# Shaping a minibinder against the inositol diphosphatase DSP3

A tryptophan sits in a loop at one edge of this site on DSP3, an inositol diphosphatase from flowering plants. Beside it lie helices bearing valines, leucines, a methionine and tyrosines, bordered by charged residues. The binder was a helical protein of 84 residues.

Target sequence: MCLIMETDDHNGDVLAPPSNFSMVEDGIYRSGFPRPENFSFLKTLNLRSIIYLCPEPYPEENLKFLEANNIKLYQFGIEGKTDPPTPMPKDTVLDALKVLVDVRNHPILIHCKRGKHRTGCLVGCLRKVQSWCLSSVLEEYQKNAGLKWRQRDLNFIEAFDIVSLRQCLLSIMYQYHGYGFKRRRLAYEEENVKTPKPQAARV

Starting binder: MRREVTEEEREEAKRLFSEFMKILSQGPSEESQEKALEVIDKISYRVAEALAELAEESDGEEAELIFKMATLRVIFGSAARRRR

The predicted pose of the binder on its target:
């Protein structure tokens, strides 16, 4: 197998993906924490943004890479291992999901430390919102977490409420840039048209 | 990794956006929402990239609606159903 970018890359550059790298779907990628040796690979993805799910400050070398490539960083700090374990923060995951589904941020990379738990929970929530059956959602989580899967994460994904979220997202169609306000005004104006105008008229 | 959008894909994006706008102009209703989702379901990944190009050429309100259309496709489109 010629994976052999090393020889074809005459500059000595090696295109090494970050640990646990994979494509979630077109325009959405996931991984563990990118290191400097991964930056040449990340450039090939033409990323517009990164969702970073750890609470620690992003390292300086990573920030320089993002700045040089005009990549936006969206940080949603979620504690990794805790003792005692804390619940996965629903509202933080929801906020990250809003960034993730906004196509203006694509291509987008989601990562945490190892690309398994926090990343897996966010991707699991995406799949639920996309109406994947639960068994397929949990299977994808477990495939990417491997032996490190956590019952807390499965429980979080299973409990994540998508009904109200889907309804809210559907209603967005009528709220762009004041459309919902215009709808109320149009209904109000129709009422006034039924009565002869005067400015007093009513309608 | 982004592939060049074809003229056919650009024309389809314009057609779907025009249809989407026409449906929304009927006002909010369960019927218009269902029709709008049918349009969303027709958007392929490549057409979604063409919509992004169209949004960059459009004014603020139209651009925002086109981006919302592409975003709704991420959630409700047929591509999201591959792994059901």
């Amino acid at each position: 197998m010629c994976l052999i970018m090393e020889t074809d890359d005459h500059n000595g550059d090696v295109l090494a993906p970050p640990s646990n790298f994979s494509m979630v779907e077109d325009g959405i990628y996931r991984s563990g924490f990118p290191r400097p040796e991964n930056f040449s690979f990340l450039k090939t993805l033409n990323l517009r943004s990164i969702i970073y799910l750890c609470p620690e400050p992003y390292p300086e070398e990573n920030l320089k890479f993002l700045e040089a490539n005009n990549i936006k960083l969206y940080q949603f700090g979620i504690e990794g291992k805790t003792d005692p374990p804390t619940p996965m923060p629903k509202d933080t995951v929801l906020d990250a999901l809003k960034v993730l589904v906004d196509v203006r941020n694509h291509p987008i990379l989601i990562h945490c430390k190892r690309g398994k738990h926090r990343t897996g929970c966010l991707v699991g929530c995406l799949r639920k919102v996309q109406s994947w059956c639960l068994s397929s959602v949990l299977e994808e989580y477990q495939k990417n977490a491997g032996l490190k899967w956590r019952q807390r994460d499965l429980n979080f994904i299973e409990a994540f409420d998508i009904v109200s979220l889907r309804q809210c997202l559907l209603s967005i169609m009528y709220q762009y840039h004041g459309y919902g306000f215009k709808r109320r005004r149009l209904a109000y104006e129709e009422e006034n048209v039924k009565t002869p105008k005067p400015q007093a008229a009513r309608v | 990794m982004r592939r060049e959008v074809t003229e056919e894909e650009r024309e389809e994006a314009k057609r779907l956006f025009s249809e989407f706008m026409k449906i929304l102009s009927q006002g909010p209703s369960e019927e218009s929402q269902e029709k709008a989702l049918e349009v969303i379901d027709k958007i392929s990944y490549r057409v979604a990239e063409a919509l992004a190009e169209l949004a960059e050429e459009s004014d603020g309100e139209e651009a925002e609606l086109i981006f919302k259309m592409a975003t709704l496709r991420v959630i409700f489109g047929s591509a999201a159903r591959r792994r059901r």

All structures and binding outcomes here came from computational prediction, and none was measured at the bench. Each design changed a few binder residues and was compared with the baseline, the best design up to that point.

## Design 1: Gln33 to Glu, Arg83 to Gln

The pair was computed to be unfavorable. In the starting binder, Gln33 on helix 2 lay against the target's Leu170 and Met173, and Arg83 in the tail rested on target Trp132. A charge beside nonpolar residues may have been costly, but the new complex was too uncertain to show its contacts.

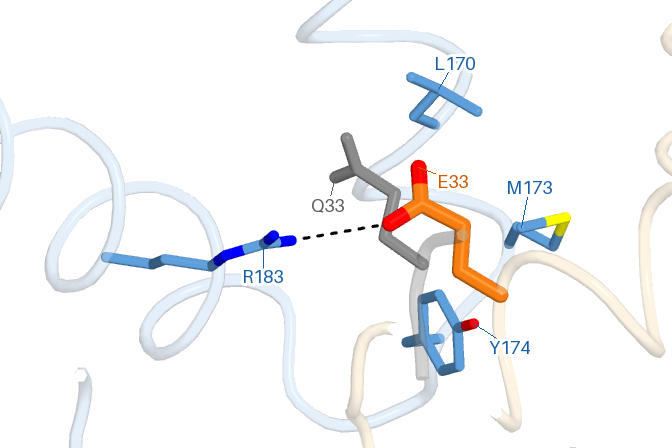
Gln33 to Glu near target Leu170, Met173 and Tyr174, with the old side chain gray, the new one orange and target residues blue. These views use one predicted model apiece and draw its polar contacts as dashes; only those that persist from model to model count as bonds in the text.

## Design 2: Leu24 to Ile, Ala52 to Val

These changes were computed to be strongly favorable, and both entered the baseline. Ile24 on helix 1 kept the leucine's contacts with target Met173 and Tyr174. On helix 3, Val52 reached target Val103, where alanine had made no lasting contact. That added nonpolar packing was a plausible cause, though neither change was tried alone.

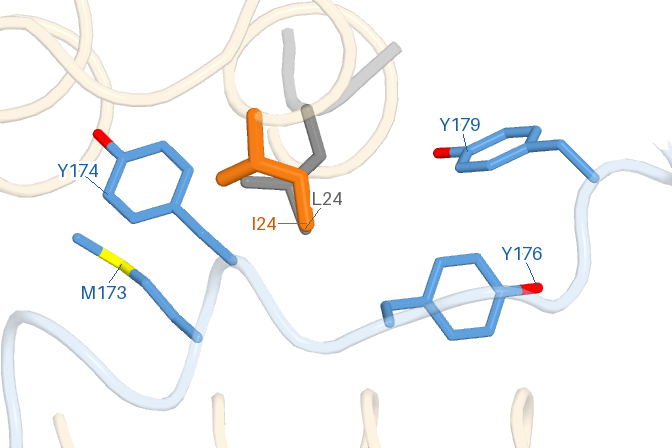
Leu24 to Ile beside target Met173, Tyr174, Tyr176 and Tyr179.

## Design 3: Gln33 to Ala, Glu56 to Leu

The computed effect was strongly unfavorable. Ala33 still touched target Leu170, but the backbone hydrogen bond to target Tyr174 disappeared. Leu56 on helix 3 gave up the glutamate's salt bridge with target Arg48. The binder shifted, and its Ile24 and Ser32 also left Tyr174, so the losses extended beyond the changed positions.

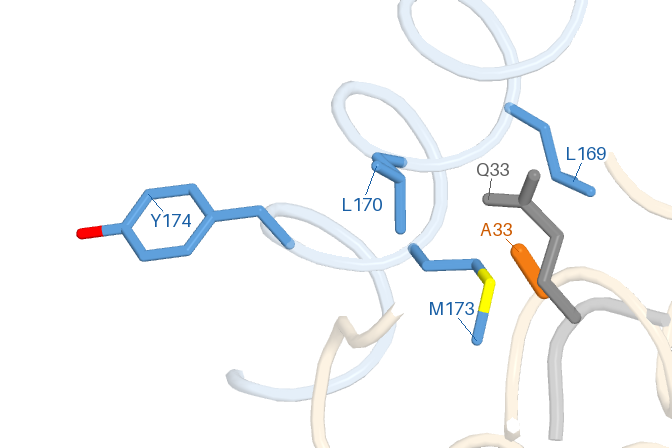
Gln33 to Ala near target Leu169, Leu170, Met173 and Tyr174.

## Design 4: Tyr45 to Ala, Glu64 to Ala

Trimming both side chains was computed to be unfavorable. Tyr45 on helix 3 had leaned on target Asp26, and Glu64 on helix 4 had paired with target Arg104. Neither alanine held a contact. The binder moved, and a new salt bridge from its Arg81 to target Glu25 apparently failed to compensate.

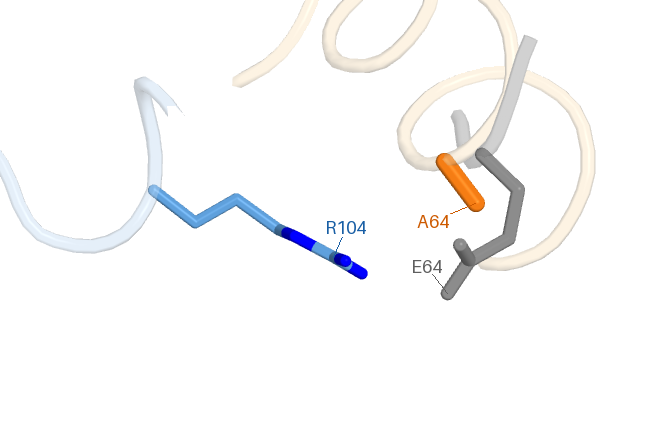
Glu64 to Ala beside target Arg104.

## Design 5: Leu72 to Ala, Phe76 to Glu

This design was computed to be highly unfavorable. From helix 4, Leu72 had covered the target's Leu169 and Met173, while Phe76 spanned its Arg166, Leu169 and Leu170. In the shifted complex, Ala72 lost contact and Glu76 retained only Leu169, adding a hydrogen bond to its backbone. A small side chain and a charged one were probably poor cover for this greasy surface.

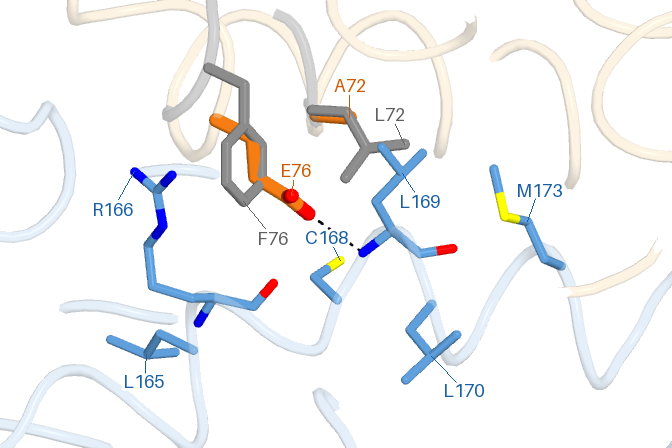
Leu72 to Ala and Phe76 to Glu near target Arg166, Leu169, Leu170 and Met173.

## Design 6: Leu37 to Glu, Arg84 to Ala

Prediction rated the pair strongly unfavorable. Leu37 on helix 2 had packed against target Leu170; the glutamate instead touched target Leu169 and formed a salt bridge with target Arg166. The binder shifted, breaking its Glu56 bridge to target Arg48. Position 84 only grazed the target before and after, suggesting that the cost lay in putting charge against leucines.

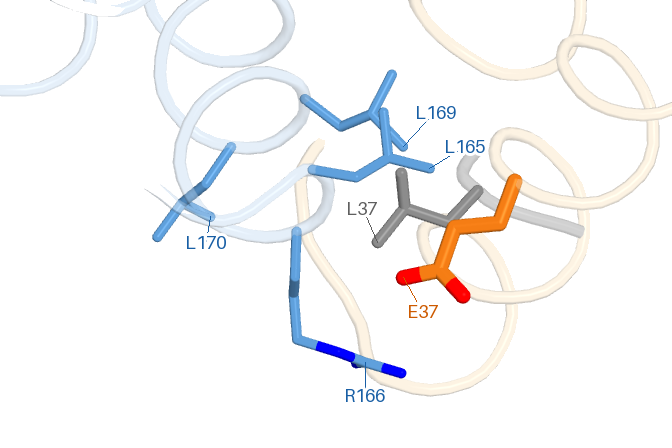
Leu37 to Glu near target Leu165, Arg166, Leu169 and Leu170.

## Design 7: Glu56 to His, Glu62 to Lys

The result was computed to be about neutral, and the baseline stood. His56 lost the bridge to target Arg48, and Lys62 on helix 4 lost a faint contact with target Tyr176. As the binder shifted, its Glu64 also parted from target Arg104. Both salt bridges therefore looked dispensable, making their loss a doubtful explanation for the earlier setbacks.

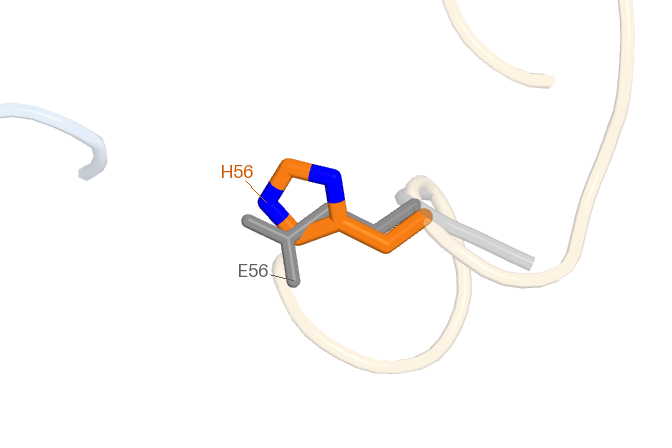
Glu56 to His, with the old binder laid onto the new pose and no target residue near enough to draw.

## Design 8: Phe76 to Leu, Ala80 to Leu

The two leucines were computed to be strongly unfavorable. Phe76 had covered the target's Arg166, Leu169 and Leu170, while Ala80 on helix 5 sat against target Gln130 with a backbone hydrogen bond to Trp132. No reliable arrangement emerged for the new complex, so lost aromatic surface and crowding at position 80 both remained conjectures.

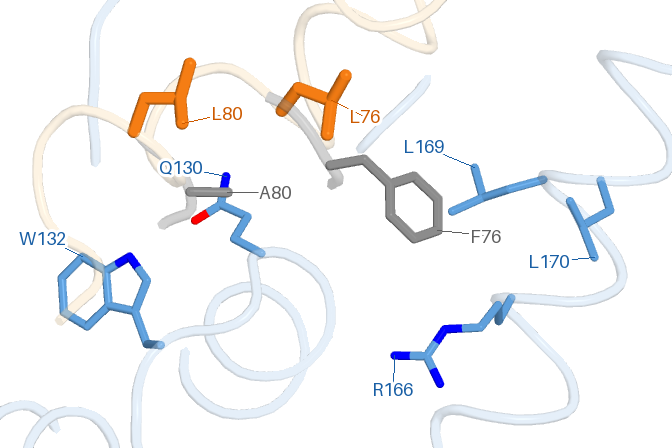
Phe76 to Leu and Ala80 to Leu near target Gln130, Trp132, Arg166, Leu169 and Leu170.

## Design 9: Tyr45 to Ser, Glu61 to Gln

Computed binding was essentially unchanged, and neither change was kept. Ser45 merely brushed target Asp26, where the tyrosine had packed, and Gln61 on helix 4 let go of target Tyr176. Neither the ring at 45 nor the charge at 61 appeared essential.

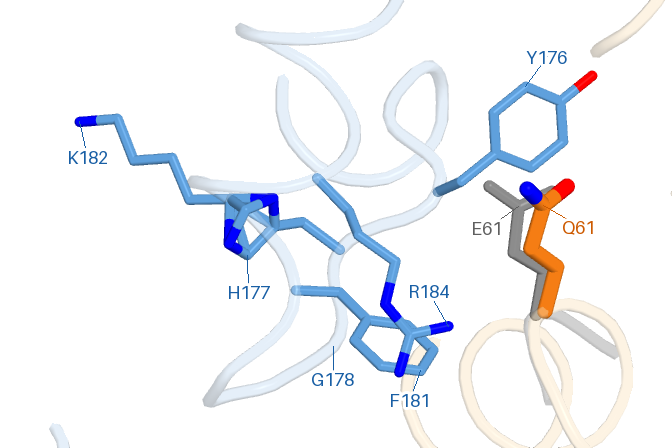
Glu61 to Gln near target Tyr176, His177, Phe181 and Lys182.

## Design 10: Tyr45 to Phe, Thr71 to Leu

Together these were computed to be markedly unfavorable. Phe45 preserved the contact with target Asp26. On helix 4, Leu71 still touched target Val101 but could not make the threonine's hydrogen bond to the backbone of target Val103. Position 71 was the likelier culprit, although the contacts did not establish why the cost was so large.

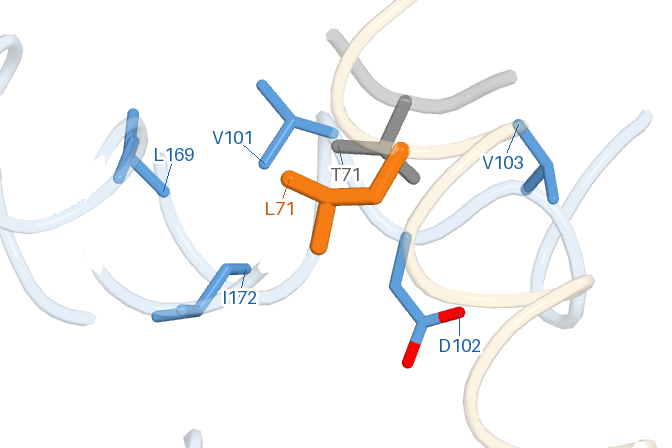
Thr71 to Leu near target Val101, Asp102 and Val103.

## Design 11: Leu72 to Asn, Arg84 to Gln

The outcome was computed to be unfavorable. Polar Asn72 only skimmed the target's Leu169 and Met173, which leucine had covered, and position 84 stayed marginal. The binder shifted, losing contacts with target Tyr174, Tyr176 and Arg104. Like the alanine design, this suggested that position 72 needed nonpolar bulk.

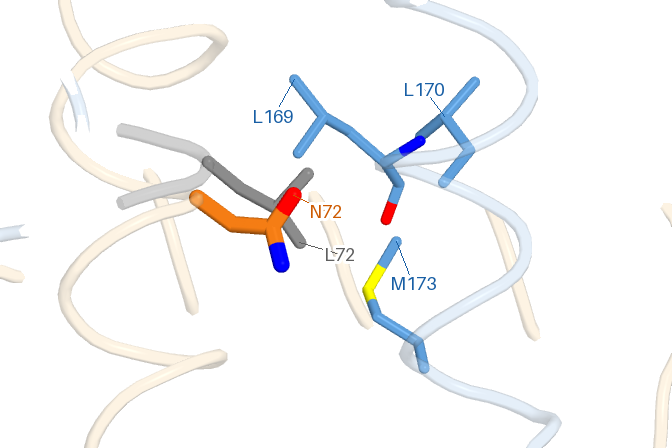
Leu72 to Asn beside target Leu169, Leu170 and Met173.

## Design 12: Phe67 to Asn, Thr71 to Ile

This combination was computed to be favorable and became the baseline. Asn67 on helix 4 stayed against target Arg104, as phenylalanine had. Ile71 packed against target Val101 and Asp102, without the threonine's hydrogen bond. The binder resettled, giving up several contacts with target Tyr174 while its Leu37 gained target Leu169 and its Val52 gained Arg104.

The hydrogen bond from position 71 thus seemed optional. Threonine and isoleucine both branch next to the backbone, a shape that may have fitted better than leucine's, though the accompanying changes left this unproven.

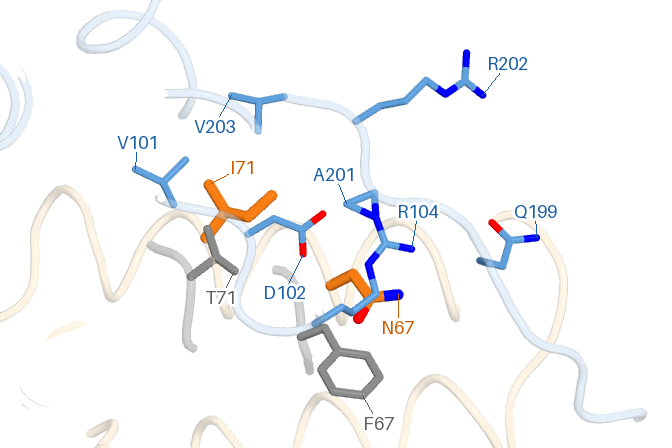
Phe67 to Asn and Thr71 to Ile near target Val101, Asp102 and Arg104.

## Design 13: Met1 to Gly, Met21 to Val, Glu49 to Val

The trio was computed to be favorable, and all three were carried forward. Val21 on helix 1 reached the target's Tyr179 and Arg183, where methionine had held no contact. Val49 on helix 3 newly grazed target Val103, and Gly1 dropped a faint contact with target Asn46. The binder's Glu62 and Leu65 also met Tyr179, and its Lys68 gained a hydrogen bond to target Tyr176. Closer packing around these tyrosines may have explained the gain.

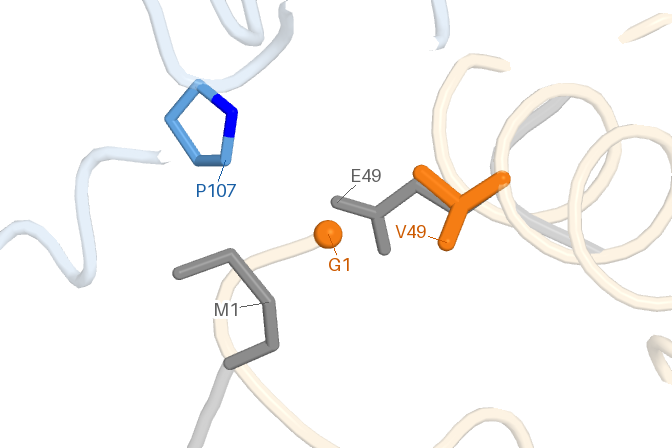
Met1 to Gly and Glu49 to Val with target Pro107, the old binder laid onto the new pose.

## Design 14: Tyr45 to Asp, Lys68 to Ile, Ala80 to Ser

These changes were computed to be strongly unfavorable. Tyr45 had touched the target's Asp26, Gly27 and His106; aspartate instead placed a negative charge near Asp26. Ile68 on helix 4 kept packing against target Ile172 and Tyr176 but lost the lysine's hydrogen bonds to Gln175 and Tyr176. Ser80 came away from target Gln130 and Trp132, and the binder shifted. Any of the three could have contributed.

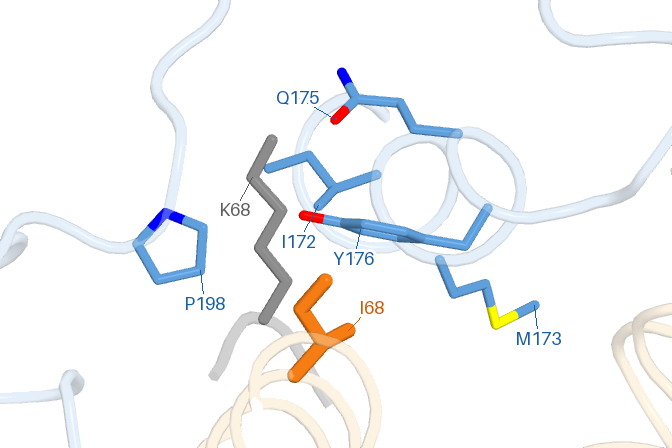
Lys68 to Ile near target Ile172, Met173, Gln175 and Tyr176.

## Design 15: Ser18 to Glu, Glu30 to Pro

The pair was computed to be roughly neutral and was not retained. On helix 1, Glu18 turned the serine's slight contact with target Arg183 into a salt bridge. Position 30 on helix 2 held no target contact in either form. The new ion pair may have gained little over contact with water.

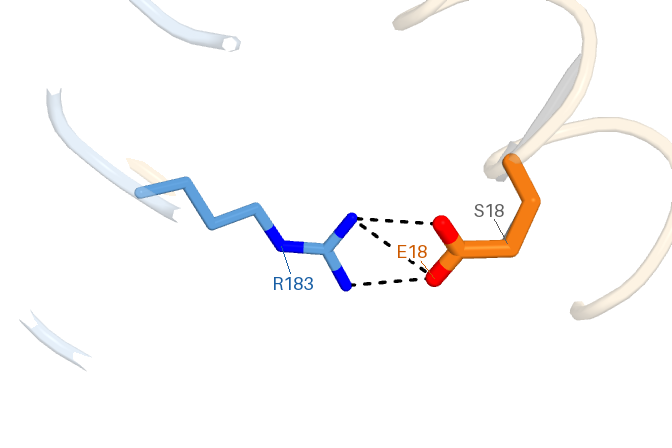
Ser18 to Glu beside target Arg183.

## Design 16: Ser18 to Glu, Ile75 to Val

Little difference was computed, so the baseline remained. Glu18 again bridged to target Arg183. On helix 4, Ile75 had touched target Val129, and the smaller valine touched Val101 and Leu169 as well, while the binder's Lys68 lost its hydrogen bond to target Gln175. Either branched side chain seemed acceptable at 75.

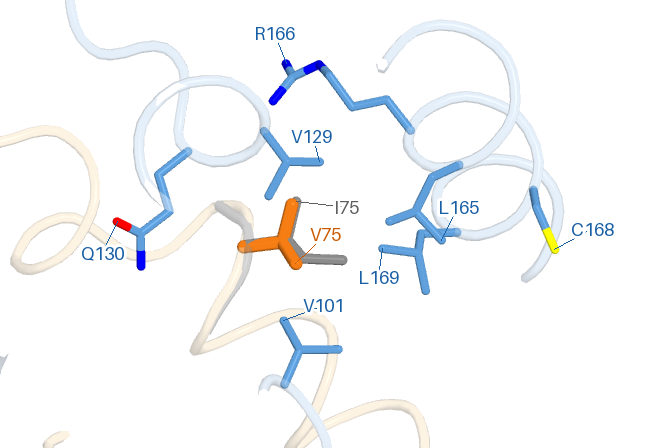
Ile75 to Val near target Val101, Val129 and Leu169.

## The best design

Design 13 was the best overall, computed to be far more favorable than the start, with a confidently predicted interface. It carried Gly1, Val21, Ile24, Val49, Val52, Asn67 and Ile71.

Its sequence: GRREVTEEEREEAKRLFSEFVKIISQGPSEESQEKALEVIDKISYRVAVALVELAEESDGEEAELINKMAILRVIFGSAARRRR

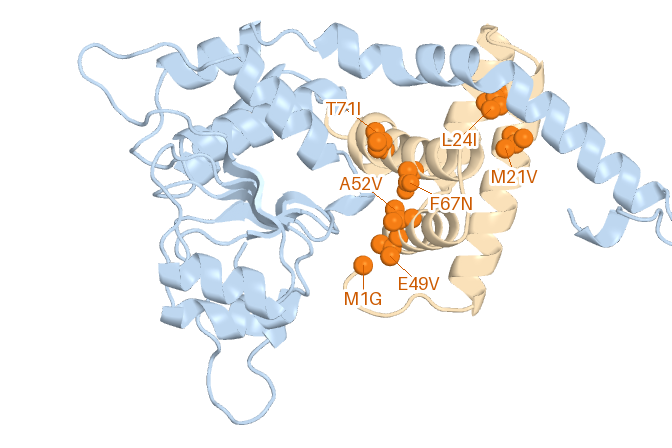
The final complex, with the target pale blue, the binder pale orange and side chains that differ from the start as orange spheres.

## What the predictions favored

Because changes came in groups, these preferences were inferences. Binder helix 4 carried the core of the interface. The predictions favored a branched residue at 71 against target Val101, leucine at 72 and phenylalanine at 76 around target Leu169, and isoleucine or valine at 75 against target Val129. Lys68 supplied packing and hydrogen bonds at target Tyr176.

Around that core, the favored binder had Val52 against target Val103, Val21 against target Tyr179 and Ile24 against target Met173. It kept Gln33 and Leu37 along the target's leucines, and a small Ala80 by target Trp132.

The predictions disfavored designs with acidic residues at binder positions 33, 37, 45 or 76, small or polar residues at 72, leucine at 71 or 76, and replacements for Ala80. Salt bridges at the rim came and went with little computed effect, so well-fitted nonpolar packing appeared to matter more.